The target is cytochrome b562 from Alteromonadales. Its site combines a helical surface, bearing charged and aromatic side chains, with a neighboring loop.

Target sequence: MKKLQTLITTAFALGLSMSVLNLATADEKYNHFPSLAAPDLKTALCNLSQYNSKLSDITSKNELSTEDMLKVHELTYTLENALIQLTKDLETMAVELEKVHKASERLDQQTIKTSGEKYASAMQQVFAQTKCN

Starting antibody Fv: VH: EVQLQESGPSLVKPSQTLSLTCSVTGDSAMFGYWSWIRKFPGNKLEYMGYINVFGGTYYHPSLKSRISITRDTSKNQHYLQLSSVTTEDTATYYCANDRLRYWGEGTLVTVSA VL: DIVLTQSPATLSVTPGDSVSLSCRASQSISTYLHWYQQKSHESPRLLIKYADILQSGIPSRFSGSGSGTDFTLSINSVETEDFGMYFCQQSLESPWTFGGGTKLEIK

Predicted complex (target, then binder):
């Protein structure tokens, strides 16, 4: 009768005491919040925006059910993926900015332009309202 | 700290169903994807599939017709069933938590007439 | 399926040598590449996740690098406990796949 009623009959075949059941199509029916990869900065920012909204919908409740807390657990996989990617991108921006700083000390116009453009382009994504599909 | 232990028969006959149990001890925060992986002779590793906290599953496409992963959250156990086994299913079977940080000790299952 | 090709298949070294192990993906996997060590009669042990994040309890002589299709695990000054198998694994797309492994052995 519980929503986690998966494959109790299978557990009985194994001689184990079981309390959960499973249902038909596995991948999408049972993933309440699918875990999303974030392979680039744009995807990371979009996933953060979307999934932070889902998290806020739950955390704003006066009380959280067990199901709510399990939903939060599943959400955090996508949020963690996005935060890891964002952290790596911020580290790259810091490297490019340091290149600009060092290039300005030696009056290297070309490096200032190229690394400066890399830094500015990435930073613009961080602060812009990114269009997400 | 988390500890995982596989259990089940070490010898299975062709055409039978291989059934394994993964028992998890330690922190009660074993929510997430609970995975099965096997290592064939010759050191080839195959990710077989997972079950998540809501009972949702993913199965490797080559196994989808034969595999079932289930769980009992009240016992901190999850289960692998692989039907219609052949000698090609001989492998060491591991359970692991999500993102494969913690692995069980592994259990060798031999499929032989 | 994303194929991970590890090279070399076997690497024979003397303790104290520094080594690099290669993993190449058949298509871009961003930084979704993880490294495992497996010694004889032991379970795999996660060393590095997401290409370059060293796991707690893993010695600092291990490091990882790469993104896209080419990844490297480096061991600075190999110690005797480091001999064994090393596997890479990708988690960008299902099915998750492993490389064929590199055996690190004593010369």
């Amino acid at each position: 009768m519980k929503k986690l009623q998966t494959l109790i009959t299978t557990a009985f075949a194994l001689g184990l005491s079981m309390s959960v059941l499973n249902l038909a199509t596995a991948d999408e029916k049972y993933n309440h919040f699918p875990s999303l990869a974030a392979p680039d900065l744009k995807t990371a920012l979009c996933n953060l925006s979307q999934y932070n909204s889902k998290l806020s919908d739950i955390t704003s409740k006066n009380e959280l059910s067990t199901e709510d807390m399990l939903k939060v657990h599943e959400l955090t996989y996508t949020l963690e993926n996005a935060l890891i990617q964002l952290t790596k991108d911020l580290e790259t921006m810091a490297v490019e900015l340091e290149k600009v700083h060092k290039a300005s000390e030696r009056l290297d116009q070309q490096t200032i332009k190229t690394s400066g453009e890399k830094y500015a382009s990435a930073m613009q994504q961080v602060f812009a309202q990114t269009k997400c599909n | 700290e988390v500890q995982l232990q596989e259990s089940g028969p070490s010898l299975v006959k062709p055409s039978q169903t291989l059934s394994l149990t993964c028992s998890v001890t330690g922190d009660s925060a074993m929510f997430g994807y609970w995975s099965w992986i096997r290592k064939f002779p010759g050191n080839k590793l195959e990710y077989m599939g997972y079950i998540n906290v809501f009972g949702g599953t993913y199965y490797h496409p080559s196994l989808k017709s034969r595999i079932s992963i289930t769980r009992d959250t009240s016992k901190n156990q999850h289960y692998l069933q692989l039907s219609s086994v052949t000698t090609e299913d001989t492998a060491t079977y591991y359970c692991a938590n999500d993102r494969l940080r913690y692995w069980g000790e592994g259990t060798l299952v031999t499929v032989s007439a | 399926d994303i194929v991970l090709t590890q090279s070399p298949a076997t690497l024979s070294v003397t303790p104290g040598d520094s080594v690099s192990l290669s993993c190449r993906a058949s298509q871009s996997i961003s930084t979704y590449l993880h490294w495992y060590q497996q010694k004889s009669h032991e379970s795999p042990r996660l060393l590095i996740k997401y290409a370059d994040i060293l796991q707690s309890g893993i010695p600092s002589r291990f490091s990882g690098s790469g993104s896209g299709t080419d990844f490297t695990l480096s061991i600075n000054s190999v110690e005797t406990e480091d001999f064994g198998m090393y596997f890479c694994q990708q988690s960008l797309e299902s099915p998750w796949t492993f490389g064929g492994g590199t055996k690190l052995e004593i010369k």

Structures and changes in binding are all predictions, not measurements. Numbering is sequential along each chain. Binder residues are marked VH or VL; unmarked residues belong to the target. Each mutant is built on and compared with the incumbent, the best design so far.

## Mutant 1

Problem: VH Phe31, in CDR-H1, packs against Leu70 and His73, while framework VL Lys49 grazes Glu80. Would VH F31P with VL K49N make predicted binding suffer?

Solution: Yes, badly, and no reliable pose emerges. Proline removes an aromatic ring and constrains the loop, while asparagine removes a positive charge near an acid. Either could be responsible.

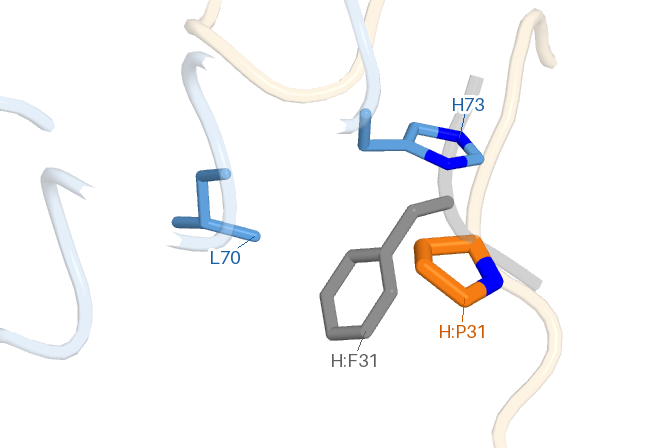
VH F31P is overlaid on the earlier pose near Leu70 and His73, with the old side chain gray, the new orange and target residues blue. These views use one predicted model apiece and draw its polar contacts as dashes; the discussion ignores those that don't recur across predictions.

## Mutant 2

Problem: VH Tyr33 brushes Ser35, Glu74 and Tyr77. VH Asp98, in CDR-H3, packs against and hydrogen-bonds to Tyr77. Where does VH Y33M with D98E stand?

Solution: Ahead in predicted binding, so it becomes the incumbent. The pose shifts, and VH Glu98 hydrogen-bonds to both His73 and Tyr77, plausibly through its longer reach. VH Met33 makes only light contacts, and VH Arg99 loses its bond to Tyr77's backbone. Neither edit can claim sole credit.

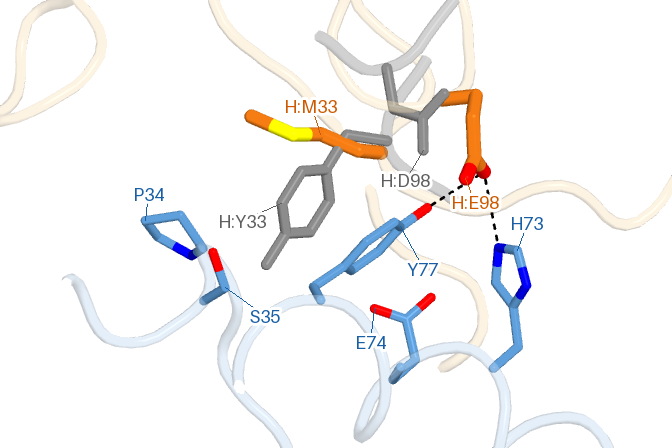
VH Y33M and D98E appear with Pro34, Ser35, His73, Glu74 and Tyr77.

## Mutant 3

Problem: VH Arg99 packs on Tyr77, forms a salt bridge with Glu80 and hydrogen-bonds to Asn81. VL Tyr32, in CDR-L1, lies against Ala37, Ala38 and Asn81 and bonds to Ala38's backbone. How does VH R99H with VL Y32E change binding?

Solution: It sharply erodes predicted binding, leaving no dependable pose. Histidine is shorter than arginine and mostly neutral, so probably cannot hold the salt bridge; glutamate replaces a packing ring with a charge.

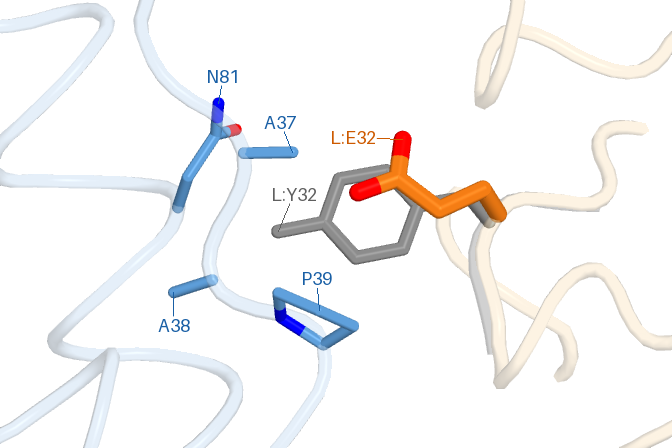
VL Y32E is overlaid on the earlier pose beside Ala37, Ala38, Pro39 and Asn81.

## Mutant 4

Problem: Do VH R99M and VL Y32M, replacing the same partners of Glu80 and Ala38, make a weaker binder?

Solution: Yes, far weaker by prediction, again without a trustworthy pose. Methionine offers flexible bulk but neither charge nor hydroxyl, suggesting that at least one position needs more than hydrophobic packing.

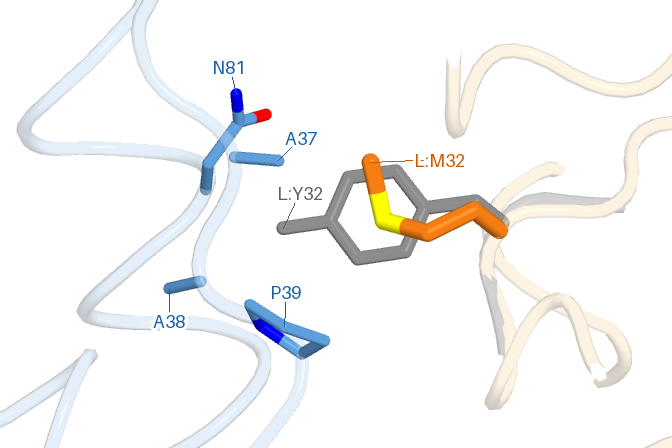
VL Y32M is overlaid on the earlier pose beside Ala37, Ala38, Pro39 and Asn81.

## Mutant 5

Problem: VL Ser30 rests on Pro39 and hydrogen-bonds to its backbone, as VL Tyr32 does to Ala38's. Would binding suffer with VL S30D and Y32F?

Solution: Yes, the predicted loss is large and the pose unresolved. Both edits remove hydroxyls that may anchor the target's loop, and aspartate cannot ordinarily donate a hydrogen bond.

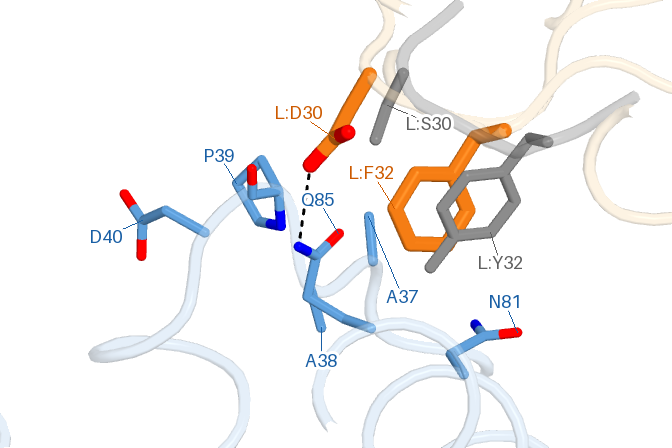
VL Y32F and S30D appear with Ala37, Ala38, Pro39, Asp40, Asn81 and Gln85.

## Mutant 6

Problem: VH Gly32 skims His73, Glu74 and Tyr77. VL Asp52, in CDR-L2, forms a salt bridge with Lys88. Where does VH G32L with VL D52G stand?

Solution: Far behind in predicted binding, with no credible pose. Leucine may crowd the helix, while VL Gly52 has no charge to offer Lys88.

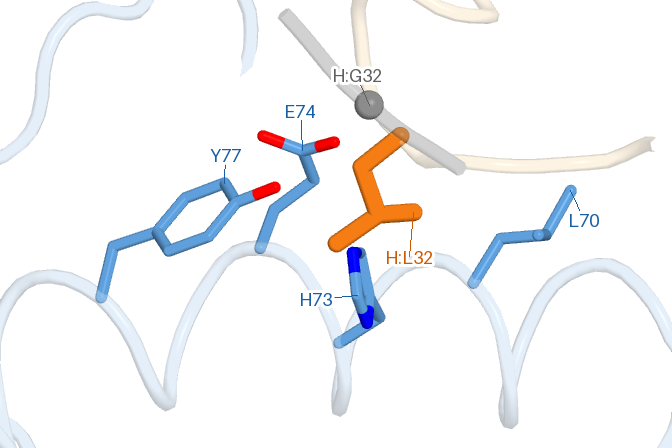
VH G32L is overlaid on the earlier pose near Leu70, His73, Glu74 and Tyr77.

## Mutant 7

Problem: In CDR-H2, VH Tyr50 packs against Phe33 and Pro34, and VH Val53 against Leu70 and Glu74. What do VH Y50V and V53S do to binding?

Solution: They boost predicted binding, and this mutant becomes the incumbent. VH Val50 keeps both partners, while VH Ser53 keeps Leu70. In the shifted pose, VH Met33 packs on Tyr77, VH Asn52 hydrogen-bonds to Glu74, and VL Tyr32 adds a bond to Asn81's backbone. The smaller side chains may together let the Fv settle better.

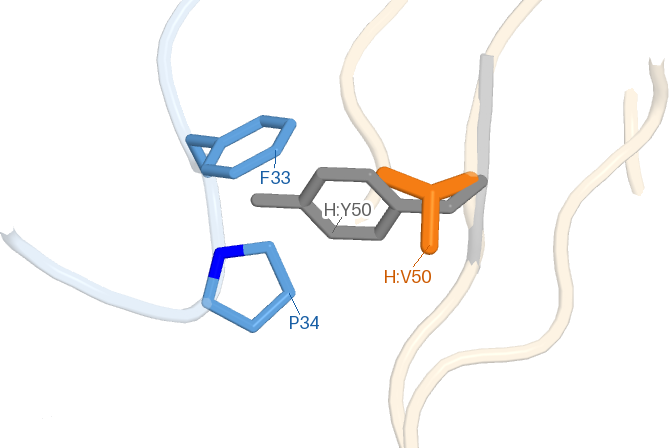
VH Y50V appears with Phe33 and Pro34, the old binder overlaid on the new pose.

## Mutant 8

Problem: VH Phe31 now packs on Leu70 alone, and VL Tyr32 bonds to the backbones of Ala38 and Asn81. Is the mutant with VH F31L and VL Y32F a weaker binder?

Solution: Yes, it is predicted weaker. VH Leu31 retains Leu70, but VL Phe32 loses both bonds and the Ala37 contact. As the pose moves, VH Glu98 loses its two hydrogen bonds too. The missing hydroxyl is a plausible cause, though not an isolated one.

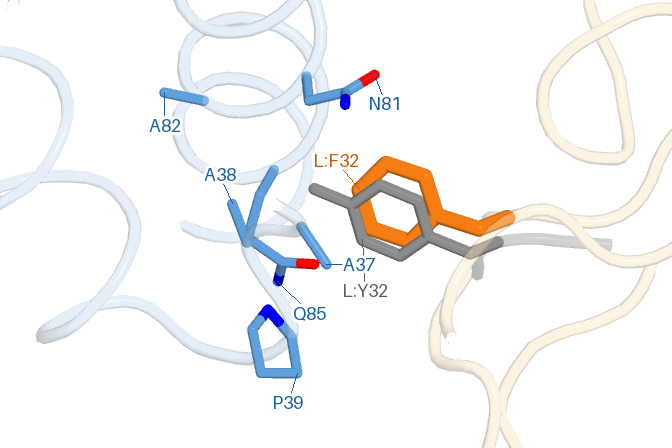
VL Y32F appears with Ala37, Ala38, Pro39, Asn81, Ala82 and Gln85.

## Mutant 9

Problem: VH Tyr58, in CDR-H2, packs against Phe33. Would binding suffer if VH Y58E accompanied VL Y32F, at the residue bonded to Ala38 and Asn81?

Solution: Yes, predicted binding falls. VL Phe32 again lacks both bonds. VH Glu58 still touches Phe33, but the pose shifts, separating VH Tyr47 from Phe33 and VH Val50 from Pro34. A new bond from VL Tyr50 to Glu80 apparently cannot compensate.

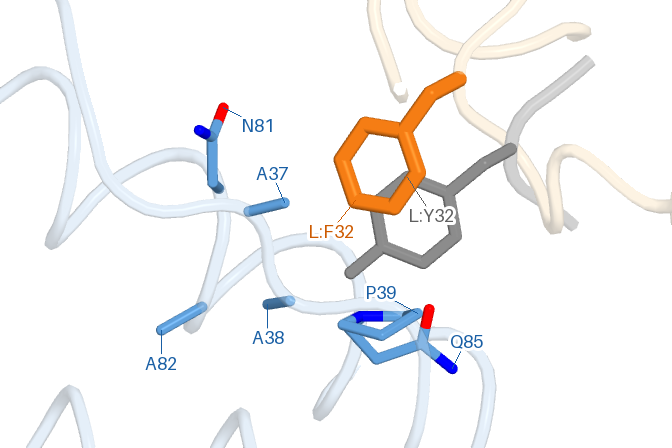
VL Y32F is shown among Ala37, Ala38, Pro39, Asn81, Ala82 and Gln85.

## Mutant 10

Problem: VH Met30 has no lasting target contact, and VH Phe31 packs on Leu70. Where does VH M30F with F31L stand?

Solution: Behind in predicted binding. VH Phe30 finds no partner and VH Leu31 keeps Leu70, so local contacts explain little. The effect may be indirect: the shifted pose gains packing on Glu74 but loses some around Pro34, along with VH Glu98's bond to His73.

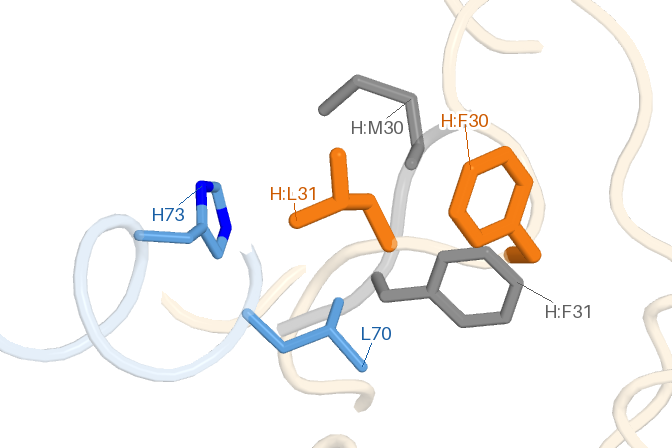
VH F31L and M30F appear with Leu70 and His73.

## Mutant 11

Problem: In CDR-H2, VH Phe54 packs against Glu67, Leu70 and Lys71, and VH Thr57 bonds backbone to backbone with His32. How do VH F54L and T57L change binding?

Solution: They leave predicted binding about level, and the incumbent stays. VH Leu54 trades Glu67 for Glu74, VH Leu57 exchanges the backbone bond for packing on Lys29, and VH Ser53 gains a hydrogen bond to Glu74. Gains and losses seem to cancel.

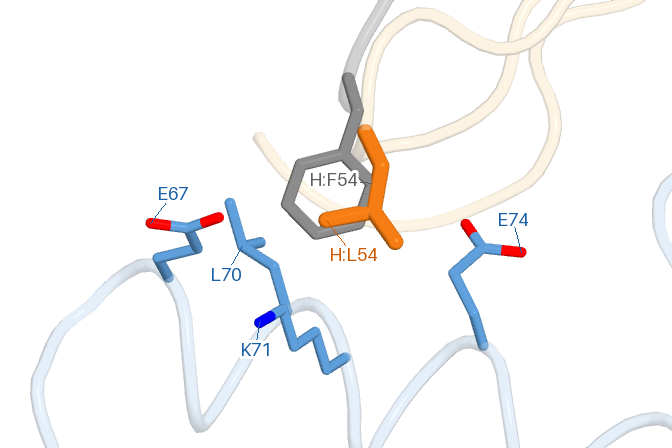
VH F54L appears with Glu67, Leu70, Lys71 and Glu74, the old binder overlaid on the new pose.

## Mutant 12

Problem: VH Val50 packs against Phe33 and Pro34, and VL Thr31 against Lys88. Do VH V50I and VL T31S make a weaker binder?

Solution: Yes, weaker in the model. Both new residues keep their partners, leaving the cause unclear. The pose shifts, however, costing VH Met33 its Phe33 contact and VH Glu98 its His73 bond, although VH Arg99 regains Tyr77's backbone.

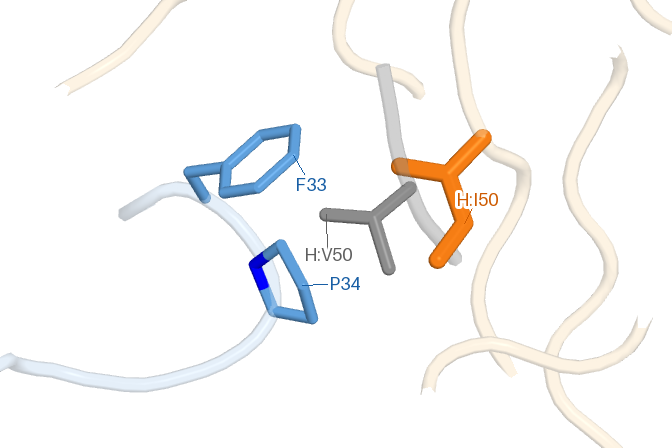
VH V50I appears with Phe33 and Pro34.

## Mutant 13

Problem: VH Tyr58 packs on Phe33, while VL Ser30 now hydrogen-bonds to both Pro39's backbone and Gln85. Would binding suffer with VH Y58L and VL S30G?

Solution: Yes, the predicted drop is steep. VL Gly30 loses steady contact, and the shifted pose costs VL Tyr32 its Asn81 bond. VH Leu58 keeps Phe33, but VH Tyr47 and VH Val50 lose packing, as with Y58E. The VH Tyr58 ring may help organize this patch.

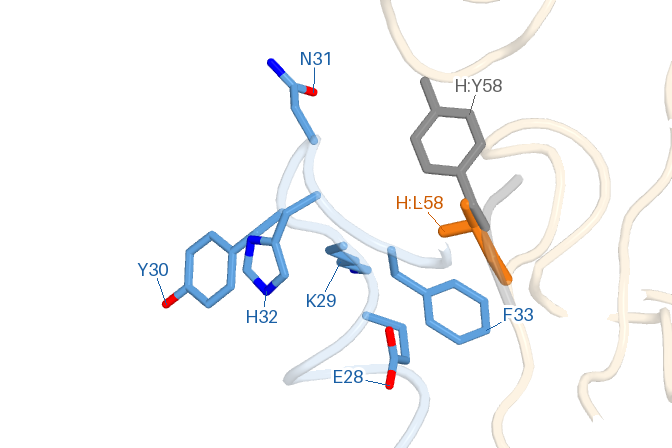
VH Y58L appears with the target stretch from Glu28 to Phe33.

## Mutant 14

Problem: VL Ser30 bonds to Pro39 and Gln85, and VL Ser91, in CDR-L3, grazes Ala37. Where does VL S30F with S91G stand?

Solution: Far behind in predicted binding. VL Phe30 packs on Pro39 without either hydrogen bond, and VL Gly91 loses contact. The pose moves, and VL Tyr32 again loses its Asn81 bond. Every replacement of VL Ser30 accompanies a large loss, suggesting its small hydroxyl side chain matters, though none is tested alone.

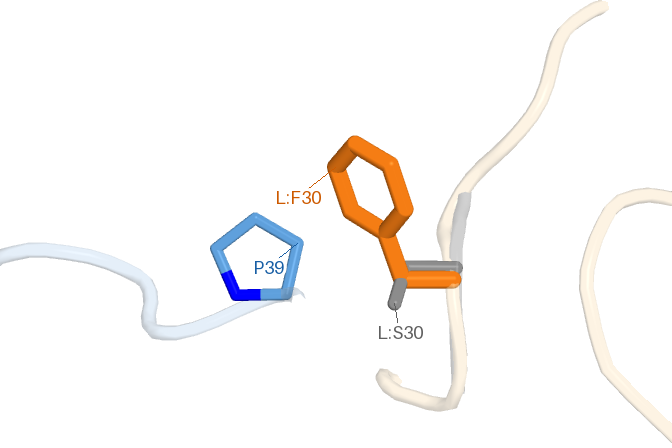
VL S30F appears with Pro39, the old binder overlaid on the new pose.

## What the target wants

Mutant 7 is the best overall, carrying VH Y33M, Y50V, V53S and D98E. Its modelled interface is confident, and its predicted binding far exceeds the start's.

Final sequence: VH: EVQLQESGPSLVKPSQTLSLTCSVTGDSAMFGMWSWIRKFPGNKLEYMGVINSFGGTYYHPSLKSRISITRDTSKNQHYLQLSSVTTEDTATYYCANERLRYWGEGTLVTVSA VL: DIVLTQSPATLSVTPGDSVSLSCRASQSISTYLHWYQQKSHESPRLLIKYADILQSGIPSRFSGSGSGTDFTLSINSVETEDFGMYFCQQSLESPWTFGGGTKLEIK

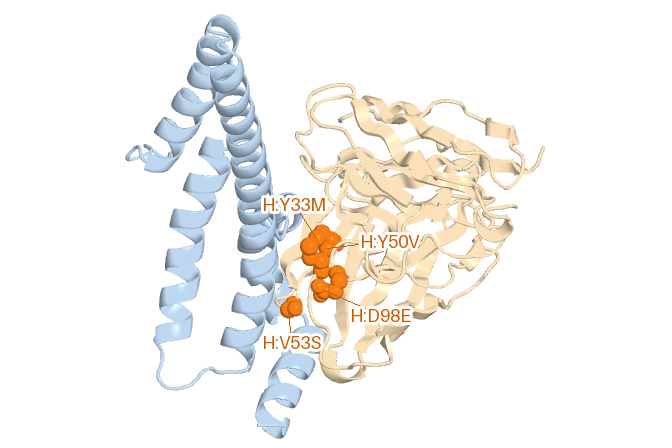
The final complex shows the target in pale blue, the binder in pale orange and the changed side chains as orange spheres.

Along the helical surface, the predictions favor matched polar partners: VH Glu98 for His73 and Tyr77, VH Arg99 for Glu80 and Asn81, VH Asn52 for Glu74, and VL Asp52 for Lys88. Against the loop, they favor hydroxyls, on small VL Ser30 and aromatic VL Tyr32.

Around Phe33, they favor flexible VH Met33, compact VH Val50 and the ring of VH Tyr58. Leu70 is covered by VH Phe31, small VH Ser53 and VH Phe54, where leucine also appears tolerable.

Because the edits come in pairs, each preference is an inference. The predictions argue against stripping those hydroxyls or charges, adding bulk at VH 32 or 50, and replacing the rings at VH 31 or 58.